Our target was a STAS/SEC14 domain-containing protein from Bacteroidota, possibly just one domain of it: MILPEHKIKEIVDWLGTGMLVFYHKETGDVLYHPDPDNPYFEPELWQDQIDEIEKDRDKYLKFESMDSRQSFKVMEHFADSLSDLKFKGMLYDRLSRKKPFQNFKMLVESSDYRQDWFDFRDNASIEWMKEQLEGYE

Our starting design was this 66-residue minibinder: SPFEPFEESFLDAADFIMEKAGPQKEEVLRNALIHAFQQVSGVEPKDLSEFEEELNKKIEEVLAKR

This is the structural model for those sequences.
Amino acid sequence: MILPEHKIKEIVDWLGTGMLVFYHKETGDVLYHPDPDNPYFEPELWQDQIDEIEKDRDKYLKFESMDSRQSFKVMEHFADSLSDLKFKGMLYDRLSRKKPFQNFKMLVESSDYRQDWFDFRDNASIEWMKEQLEGYE
Amino acid sequence: SPFEPFEESFLDAADFIMEKAGPQKEEVLRNALIHAFQQVSGVEPKDLSEFEEELNKKIEEVLAKR
């Protein structure tokens, strides 16, 4: 299945806010709601959307954010992509410690590589979205 | 502050949310801030209550400026 670029970006943007995202194959509508299993979930705000999706579940494609293993690999691949051997080594050191995501983000987002990381992460999110689409074919 | 490491990422998402979420924007902002905080800190959902006041303050700051 192929979606317009602006739909892919819309879905990726909602995934980036921590939502589960649902795409209606026939209408092109994009619906979203938080994971109902989260302790901060408020059913009164979202139940109508959940009910709408479940009424017609077979026509919706579900998209999810990367899990922790996938996210870790994206960080490793970013570090691999750098020609700056000193900074690459610093990133790998952070990834080998406790709280690797926090330590990686704190280092890279305060560095000259901040924008490079955001571009790399955004592209990885688009690629993950496309992989999920292929899984539905 | 516990939010400083991810604040810029959250603020970028906040602009998107304020444009697209309509009447649900406060709930979407809360979800996004919690999501970003957990990704950076690794704090489990059951332990979020000790950060609830700080989370609410950050949400109010964003809403007041936008």
């Amino acid at each position: 299945m192929i979606l317009p670029e602006h739909k892919i970006k819309e879905i990726v943007d909602w995934l980036g806010t921590g939502m589960l995202v649902f795409y209606h194959k026939e209408t092109g509508d994009v619906l979203y709601h938080p994971d109902p299993d989260n302790p901060y979930f408020e059913p009164e705000l979202w139940q109508d959307q959940i009910d709408e999706i479940e009424k017609d579940r077979d026509k919706y494609l579900k998209f999810e954010s990367m899990d922790s293993r996938q996210s870790f690999k994206v960080m490793e691949h970013f570090a691999d992509s750098l020609s700056d051997l000193k900074f690459k080594g610093m990133l790998y050191d952070r990834l080998s410690r406790k709280k690797p995501f926090q330590n990686f983000k704190m280092l890279v987002e305060s560095s000259d590589y901040r924008q490079d990381w955001f571009d790399f992460r955004d592209n990885a999110s688009i690629e993950w979205m496309k992989e999920q689409l292929e899984g539905y074919e | 502050s516990p939010f400083e490491p991810f604040e810029e990422s959250f603020l970028d998402a906040a602009d998107f949310i304020m444009e697209k979420a309509g009447p649900q924007k406060e709930e979407v902002l809360r979800n996004a801030l919690i999501h970003a905080f957990q990704q950076v800190s690794g704090v489990e959902p059951k332990d979020l209550s000790e950060f609830e006041e700080e989370l609410n303050k950050k949400i109010e700051e964003v809403l007041a400026k936008r």

Nothing here was made or tested at the bench; every structure and every outcome was computed.

Let's begin with the site. The binder had three helices. The first laid F16, I17 and K20 against a target helix bearing D13, W14 and T17, while its P5 touched target M106 and its E8 formed a salt bridge with target R114. The second helix ran past the target's W46, M19 and Y40 and reached toward Q102 and K105. The third brought P45 and L48 up to the target loop carrying P39 and Y40. Each mutant was built on the best design so far and compared with it.

The first mutant combined E27A and Q39K, and with these the binder was predicted to hold the target more firmly. Binder E27 had rested against target E42, L45 and W46, putting two negative charges close together. Alanine only grazed those residues, so it plausibly relieved a repulsion. Binder Q39 had brushed target F101, and the lysine made similarly faint contact with target M66, S71 and F101. We couldn't divide the credit, and both mutations were carried forward.

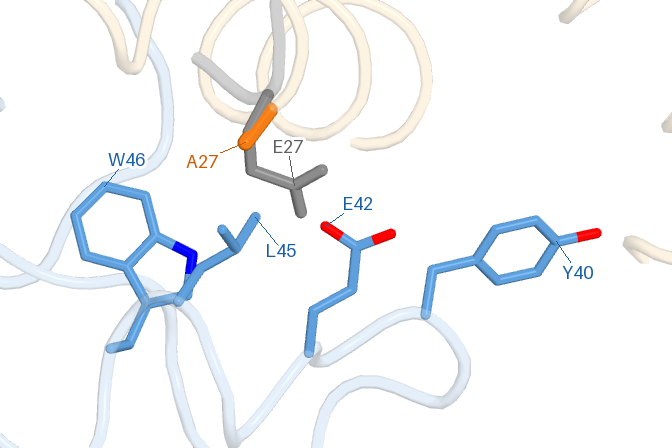
E27A is shown beside target Y40, E42, L45 and W46, with the old side chain in gray, the new one in orange and the target's residues in blue. Dashes in these pictures mark polar contacts in a single prediction; the text counts only contacts that most of the models share.

Next came Q38L with K65A, and their computed effect on binding was favorable. Binder Q38 had no lasting partner, whereas the leucine settled against target Y40. An aromatic ring offers a good surface for a nonpolar side chain, so this looked like the source of the gain. Position 65, in the binder's third helix, had no consistent contact as either lysine or alanine. Both mutations stayed.

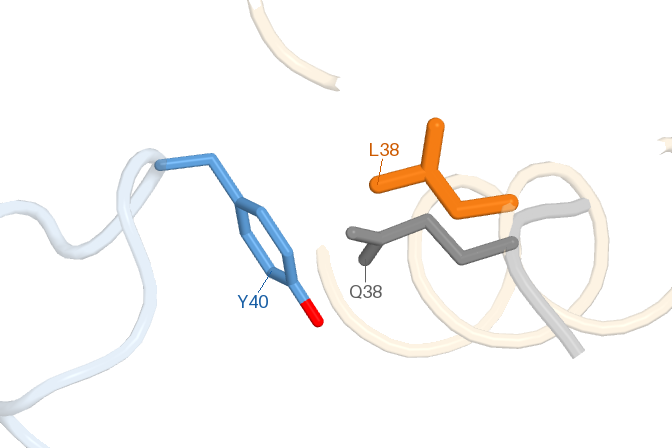
Q38L is shown with target Y40.

As a variant of the best design so far, V62I was predicted to be about as effective a binder. Isoleucine adds one carbon to an already branched, nonpolar side chain, and neither residue engaged the target from this spot in the third helix. The valine remained.

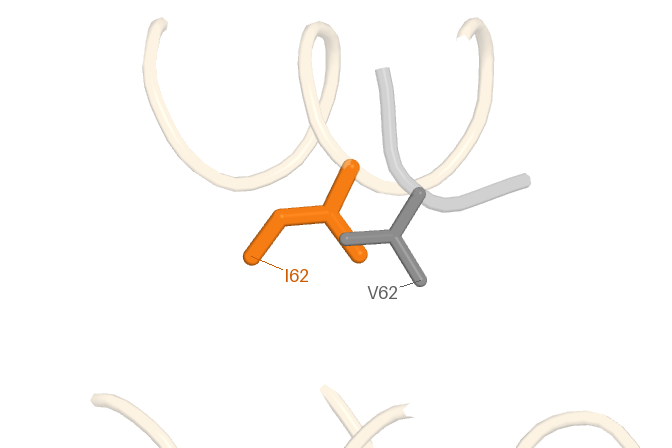
V62I is shown, with no target residue near enough to draw.

Against the target, the D12N form performed better in the calculations than the best design so far. Neither aspartate nor asparagine at this position in the first helix kept a contact with the target, so the contacts didn't explain the gain. Shedding a negative charge might have eased a longer-range repulsion, but that was only a guess. D12N was carried forward.

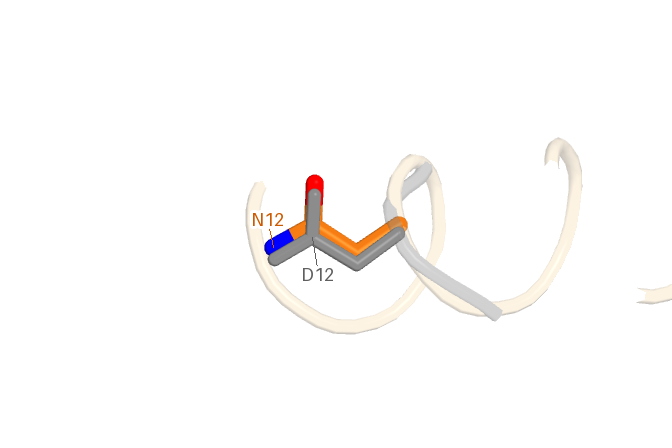
D12N is shown, with no target residue close by.

With F16Y and I34L together, the modelled binder held the target far less firmly. Binder F16 had lain across target D13, W14 and T17. The tyrosine instead met target W14 and Y32, and the whole binder sat differently. Binder position 34 touched target Y40 as either isoleucine or leucine. A hydroxyl can be costly to fit into a snug phenylalanine site, although the reshaped side chain at 34 could also have contributed. Neither mutation was kept.

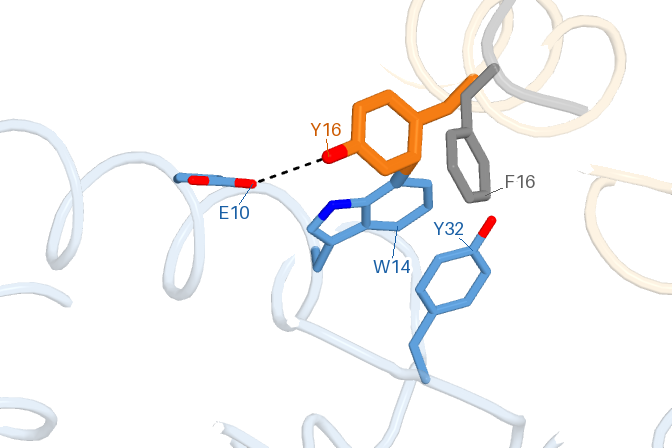
F16Y is shown with target E10, W14 and Y32, the old binder superimposed on the new pose.

The next mutant paired P5I with F16M, and the predicted effect on binding was strongly detrimental. Binder P5 had been touching target Q102 and M106, and isoleucine traded Q102 for K105. Methionine at binder position 16 still reached target D13 and W14 but let go of T17, perhaps because a flexible chain is a poor substitute for a broad, flat ring. Binder E8 also moved away from the like charge of target E109, which evidently wasn't enough to compensate. Either mutation could have done the damage, and both were dropped.

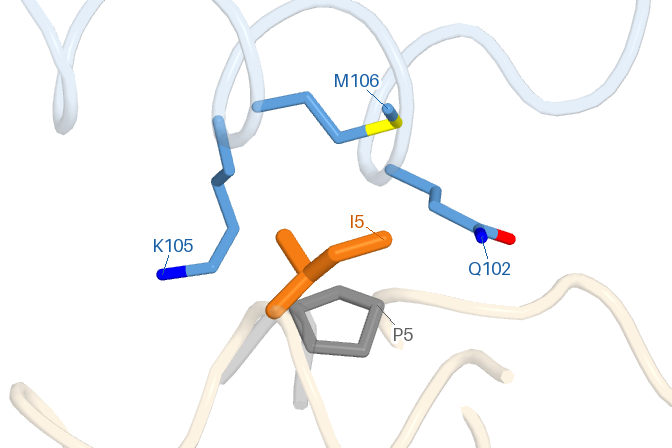
P5I is shown with target Q102, K105 and M106.

Taken alone as a variant of the best design so far, P5F was a weaker binder in the prediction. The phenylalanine kept the contact with target Q102 but lost M106, while binder E8 gained packing against target R114. So a bigger hydrophobic group didn't buy a better fit. Proline's compact ring, which is often comfortable at the beginning of a helix, may have suited this spot better. P5 stayed.

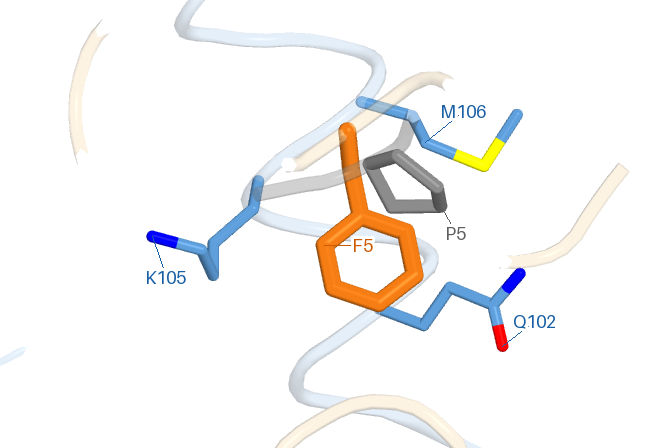
P5F is shown with target Q102, K105 and M106.

The form carrying Q24K and N31Q was computed to perform worse against the target than the best design so far. Binder Q24, in the loop after the first helix, had been hydrogen-bonded to target Y32 and had leaned on W46, and lysine kept only the W46 contact. Binder N31 had hydrogen-bonded to the backbone of target T17 and G18. Glutamine lost those bonds, though it still touched target M19 and P34 and added Y40. Hydrogen bonds demand precise geometry, and one extra carbon may have spoiled it. Binder K39 also lost a hydrogen bond to target S71 and its packing against F101. The two mutations couldn't be judged separately, and neither was retained.

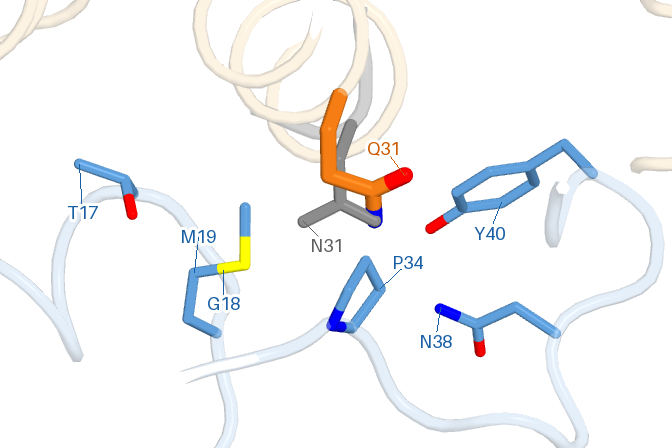
N31Q is shown among target T17, G18, M19, P34, N38 and Y40.

With E7Q and V62I, the binder was expected to hold the target less firmly. Neither position had a stable contact before or after. Since V62I had been neutral in an earlier background, suspicion fell on E7Q. Binder E8 again drew away from target E109, which should if anything have helped, so the contacts left this loss unexplained. We kept neither mutation.

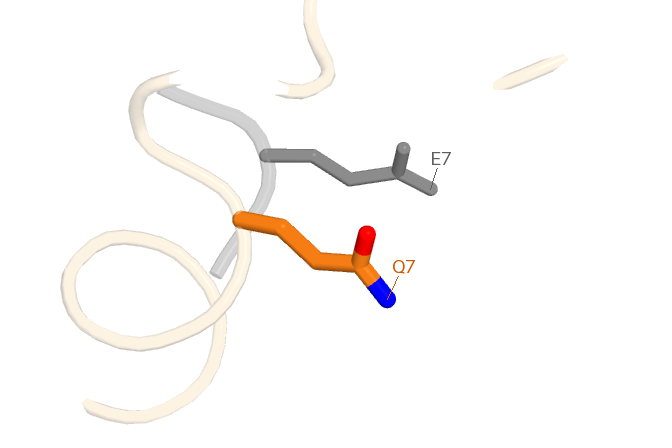
E7Q is shown, with no target residue within drawing distance.

Then came F16V, whose modelled effect on binding was severely detrimental. Where phenylalanine had covered target D13, W14 and T17, valine had no lasting contact at all. The loss spread, too: binder P5 came off target M106, and binder V40 came off target K105. Here position 16 was changed alone, and the likely reading was that its ring anchored the first helix, while valine was too short to do so. That agreed with the earlier tyrosine and methionine mutants. F16 stayed.

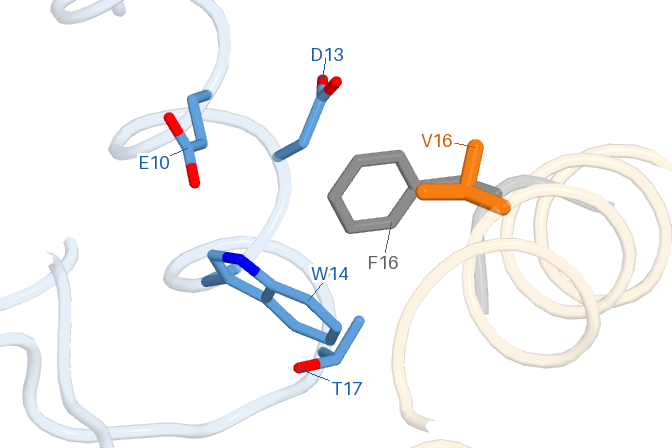
F16V is shown with target E10, D13, W14 and T17.

As a variant of the best design so far, K20E was predicted to be a much weaker binder. Binder K20 had lain against target W14, where a lysine can offer both a hydrocarbon stem and a positive charge to the aromatic ring. The glutamate ended up against target Y40, with the binder in a different pose. Reversing the charge near a target helix that also carries E10 and D13 may have made the old arrangement untenable. The lysine was retained.

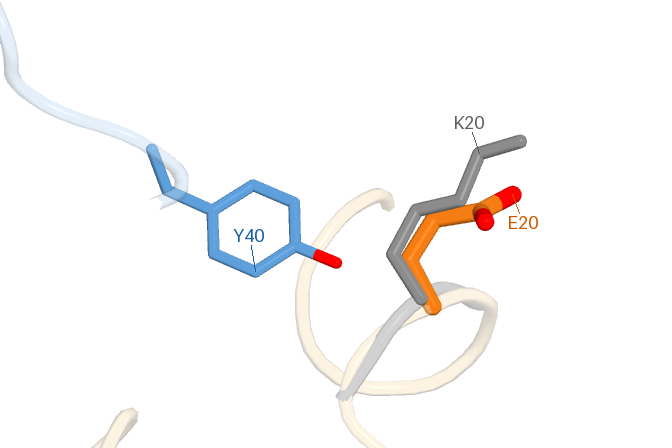
K20E is shown with target Y40, the old binder overlaid on the new pose.

Against the target, the A65K form performed on a par with the best design so far in the calculations. This restored the original lysine, and again neither side chain engaged the target. It also suggested that the earlier gain from Q38L and K65A had come from the leucine. The design kept A65.

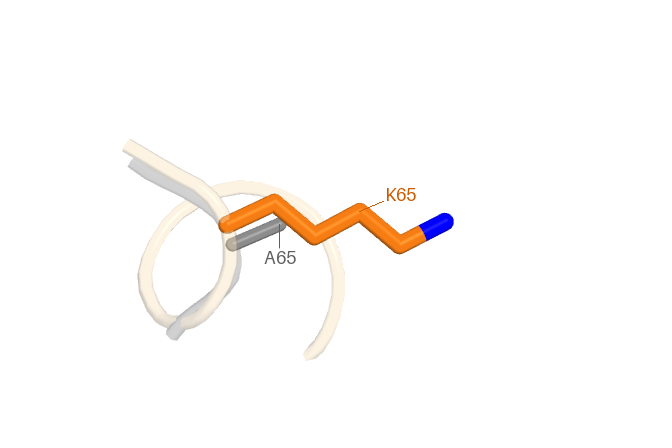
A65K is shown, with no target residue near enough to include.

With S9V, the binder was predicted to hold the target less firmly. Binder S9 had only skimmed target K105 and R121, and valine skimmed R121 alone. Farther off, binder K39 lost its hydrogen bond to target S71. A small polar residue may have suited these charged neighbors better than a branched, greasy one, but such faint contacts were thin evidence. S9 stayed.

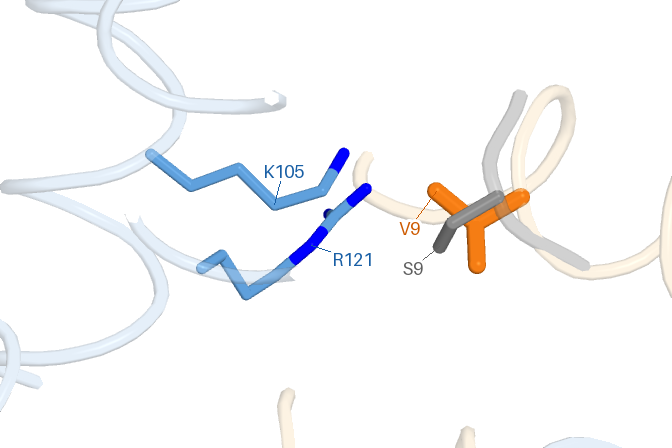
S9V is shown with target K105 and R121.

The computed effect of L38P on binding was highly detrimental. The leucine's contact with target Y40 vanished, and its neighbors suffered as well: binder K39 lost target S71 and F101, and binder V40 lost its packing against target Q102. Proline lacks the backbone hydrogen needed to continue a helix, so it probably distorted this stretch of the second helix besides removing a contact. The mutation was discarded.

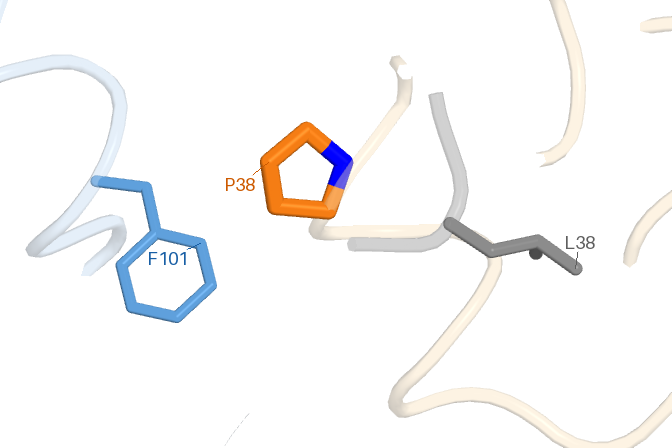
L38P is shown with target F101, the old binder superimposed on the new pose.

Against the target, the Q24E form was predicted to perform far better than the best design so far. Curiously, the glutamate gave up glutamine's hydrogen bond to target Y32 and its contact with W46, and found no stable partner of its own. Instead, the binder shifted. Its F6 came onto target K105 and M106, and its E8 packed against target R114 and left the like charge of E109. In exchange, binder P5 lost target Q102 and binder F16 lost target T17. The benefit seemed to lie in this new seating, though the contacts didn't reveal why glutamate brought it about. Q24E was carried forward.

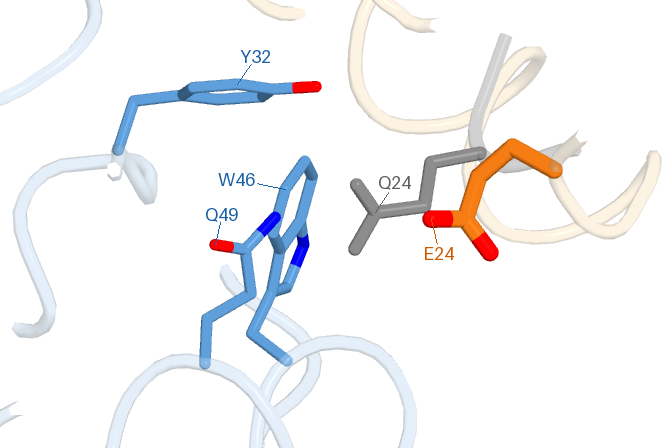
Q24E is shown with target Y32, W46 and Q49.

With F6W and H35Y, the modelled binder held the target much less firmly. Tryptophan at binder position 6 lost both target K105 and M106, perhaps because it was too bulky to sit there. Binder H35 had nestled among target P34, N38, Y40 and F41, hydrogen-bonding to the Y40 backbone. Tyrosine preserved most of that, exchanging the packing against F41 for a bond to its backbone. Elsewhere, hydrogen bonds from binder N31 to target E42 and from binder V40 to target K105 disappeared, as did the packing of binder A36 against target T17. Neither mutation could be blamed alone, and both were rejected.

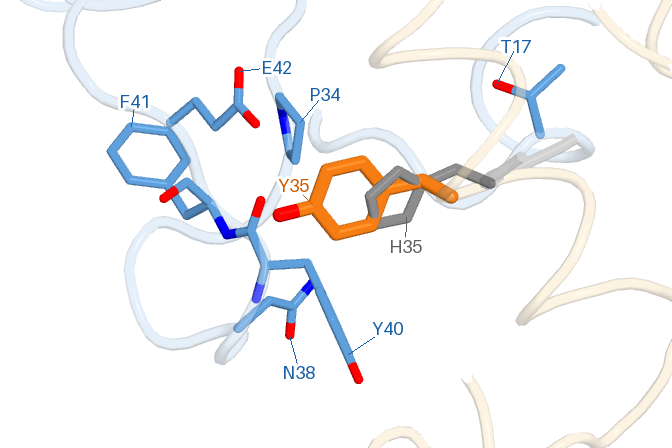
H35Y is shown with target T17, P34, N38, Y40, F41 and E42.

The best design overall therefore carried D12N, Q24E, E27A, Q38L, Q39K and K65A. It had a confidently modelled interface and was predicted to bind far better than the starting design. Here is its sequence: SPFEPFEESFLNAADFIMEKAGPEKEAVLRNALIHAFLKVSGVEPKDLSEFEEELNKKIEEVLAAR

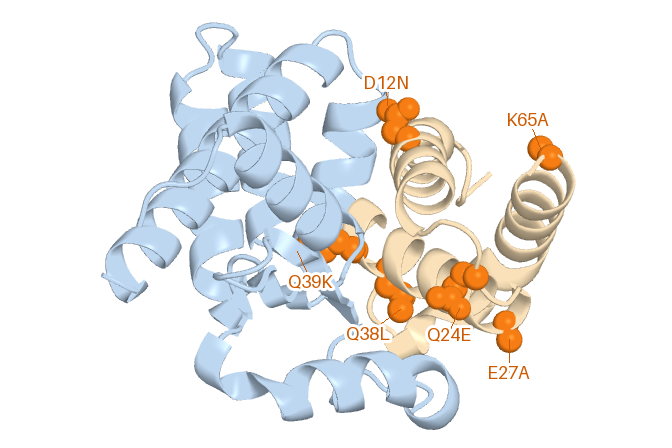
The whole final complex is shown with the target in pale blue, the binder in pale orange and the side chains that differ from the start as orange spheres.

So what did this target want? On the binder's first helix, the predictions most clearly favored phenylalanine at 16 and lysine at 20, both against target W14. They also preferred proline at 5 beside target M106, a neutral asparagine at 12, and a small polar serine at 9, which ended up hydrogen-bonded to target E109. Binder F6 against target K105 and M106, and the salt bridge from binder E8 to target R114, completed that side. In the binder's loop, glutamate at 24 was favored, apparently for its effect on the pose.

On the second helix, the favored design used asparagine at 31 and histidine at 35 to bond to the backbone of target Y40, while the binder's nonpolar I34, P45 and L48 gathered around that tyrosine. Binder V28 met target L45 and W46, and binder K39 lay along target G16, T17 and G18. Leucine at binder position 38 appeared to help along the way, although it was not among the main contacts in the final pose.

The predictions argued against shrinking binder F16, reversing the charge at 20, putting a large ring at 5 or placing proline within the second helix. More tentatively, because those mutations came in pairs, they also argued against enlarging binder residues 6, 31 or 35, and against leaving an acid at 27 next to target E42.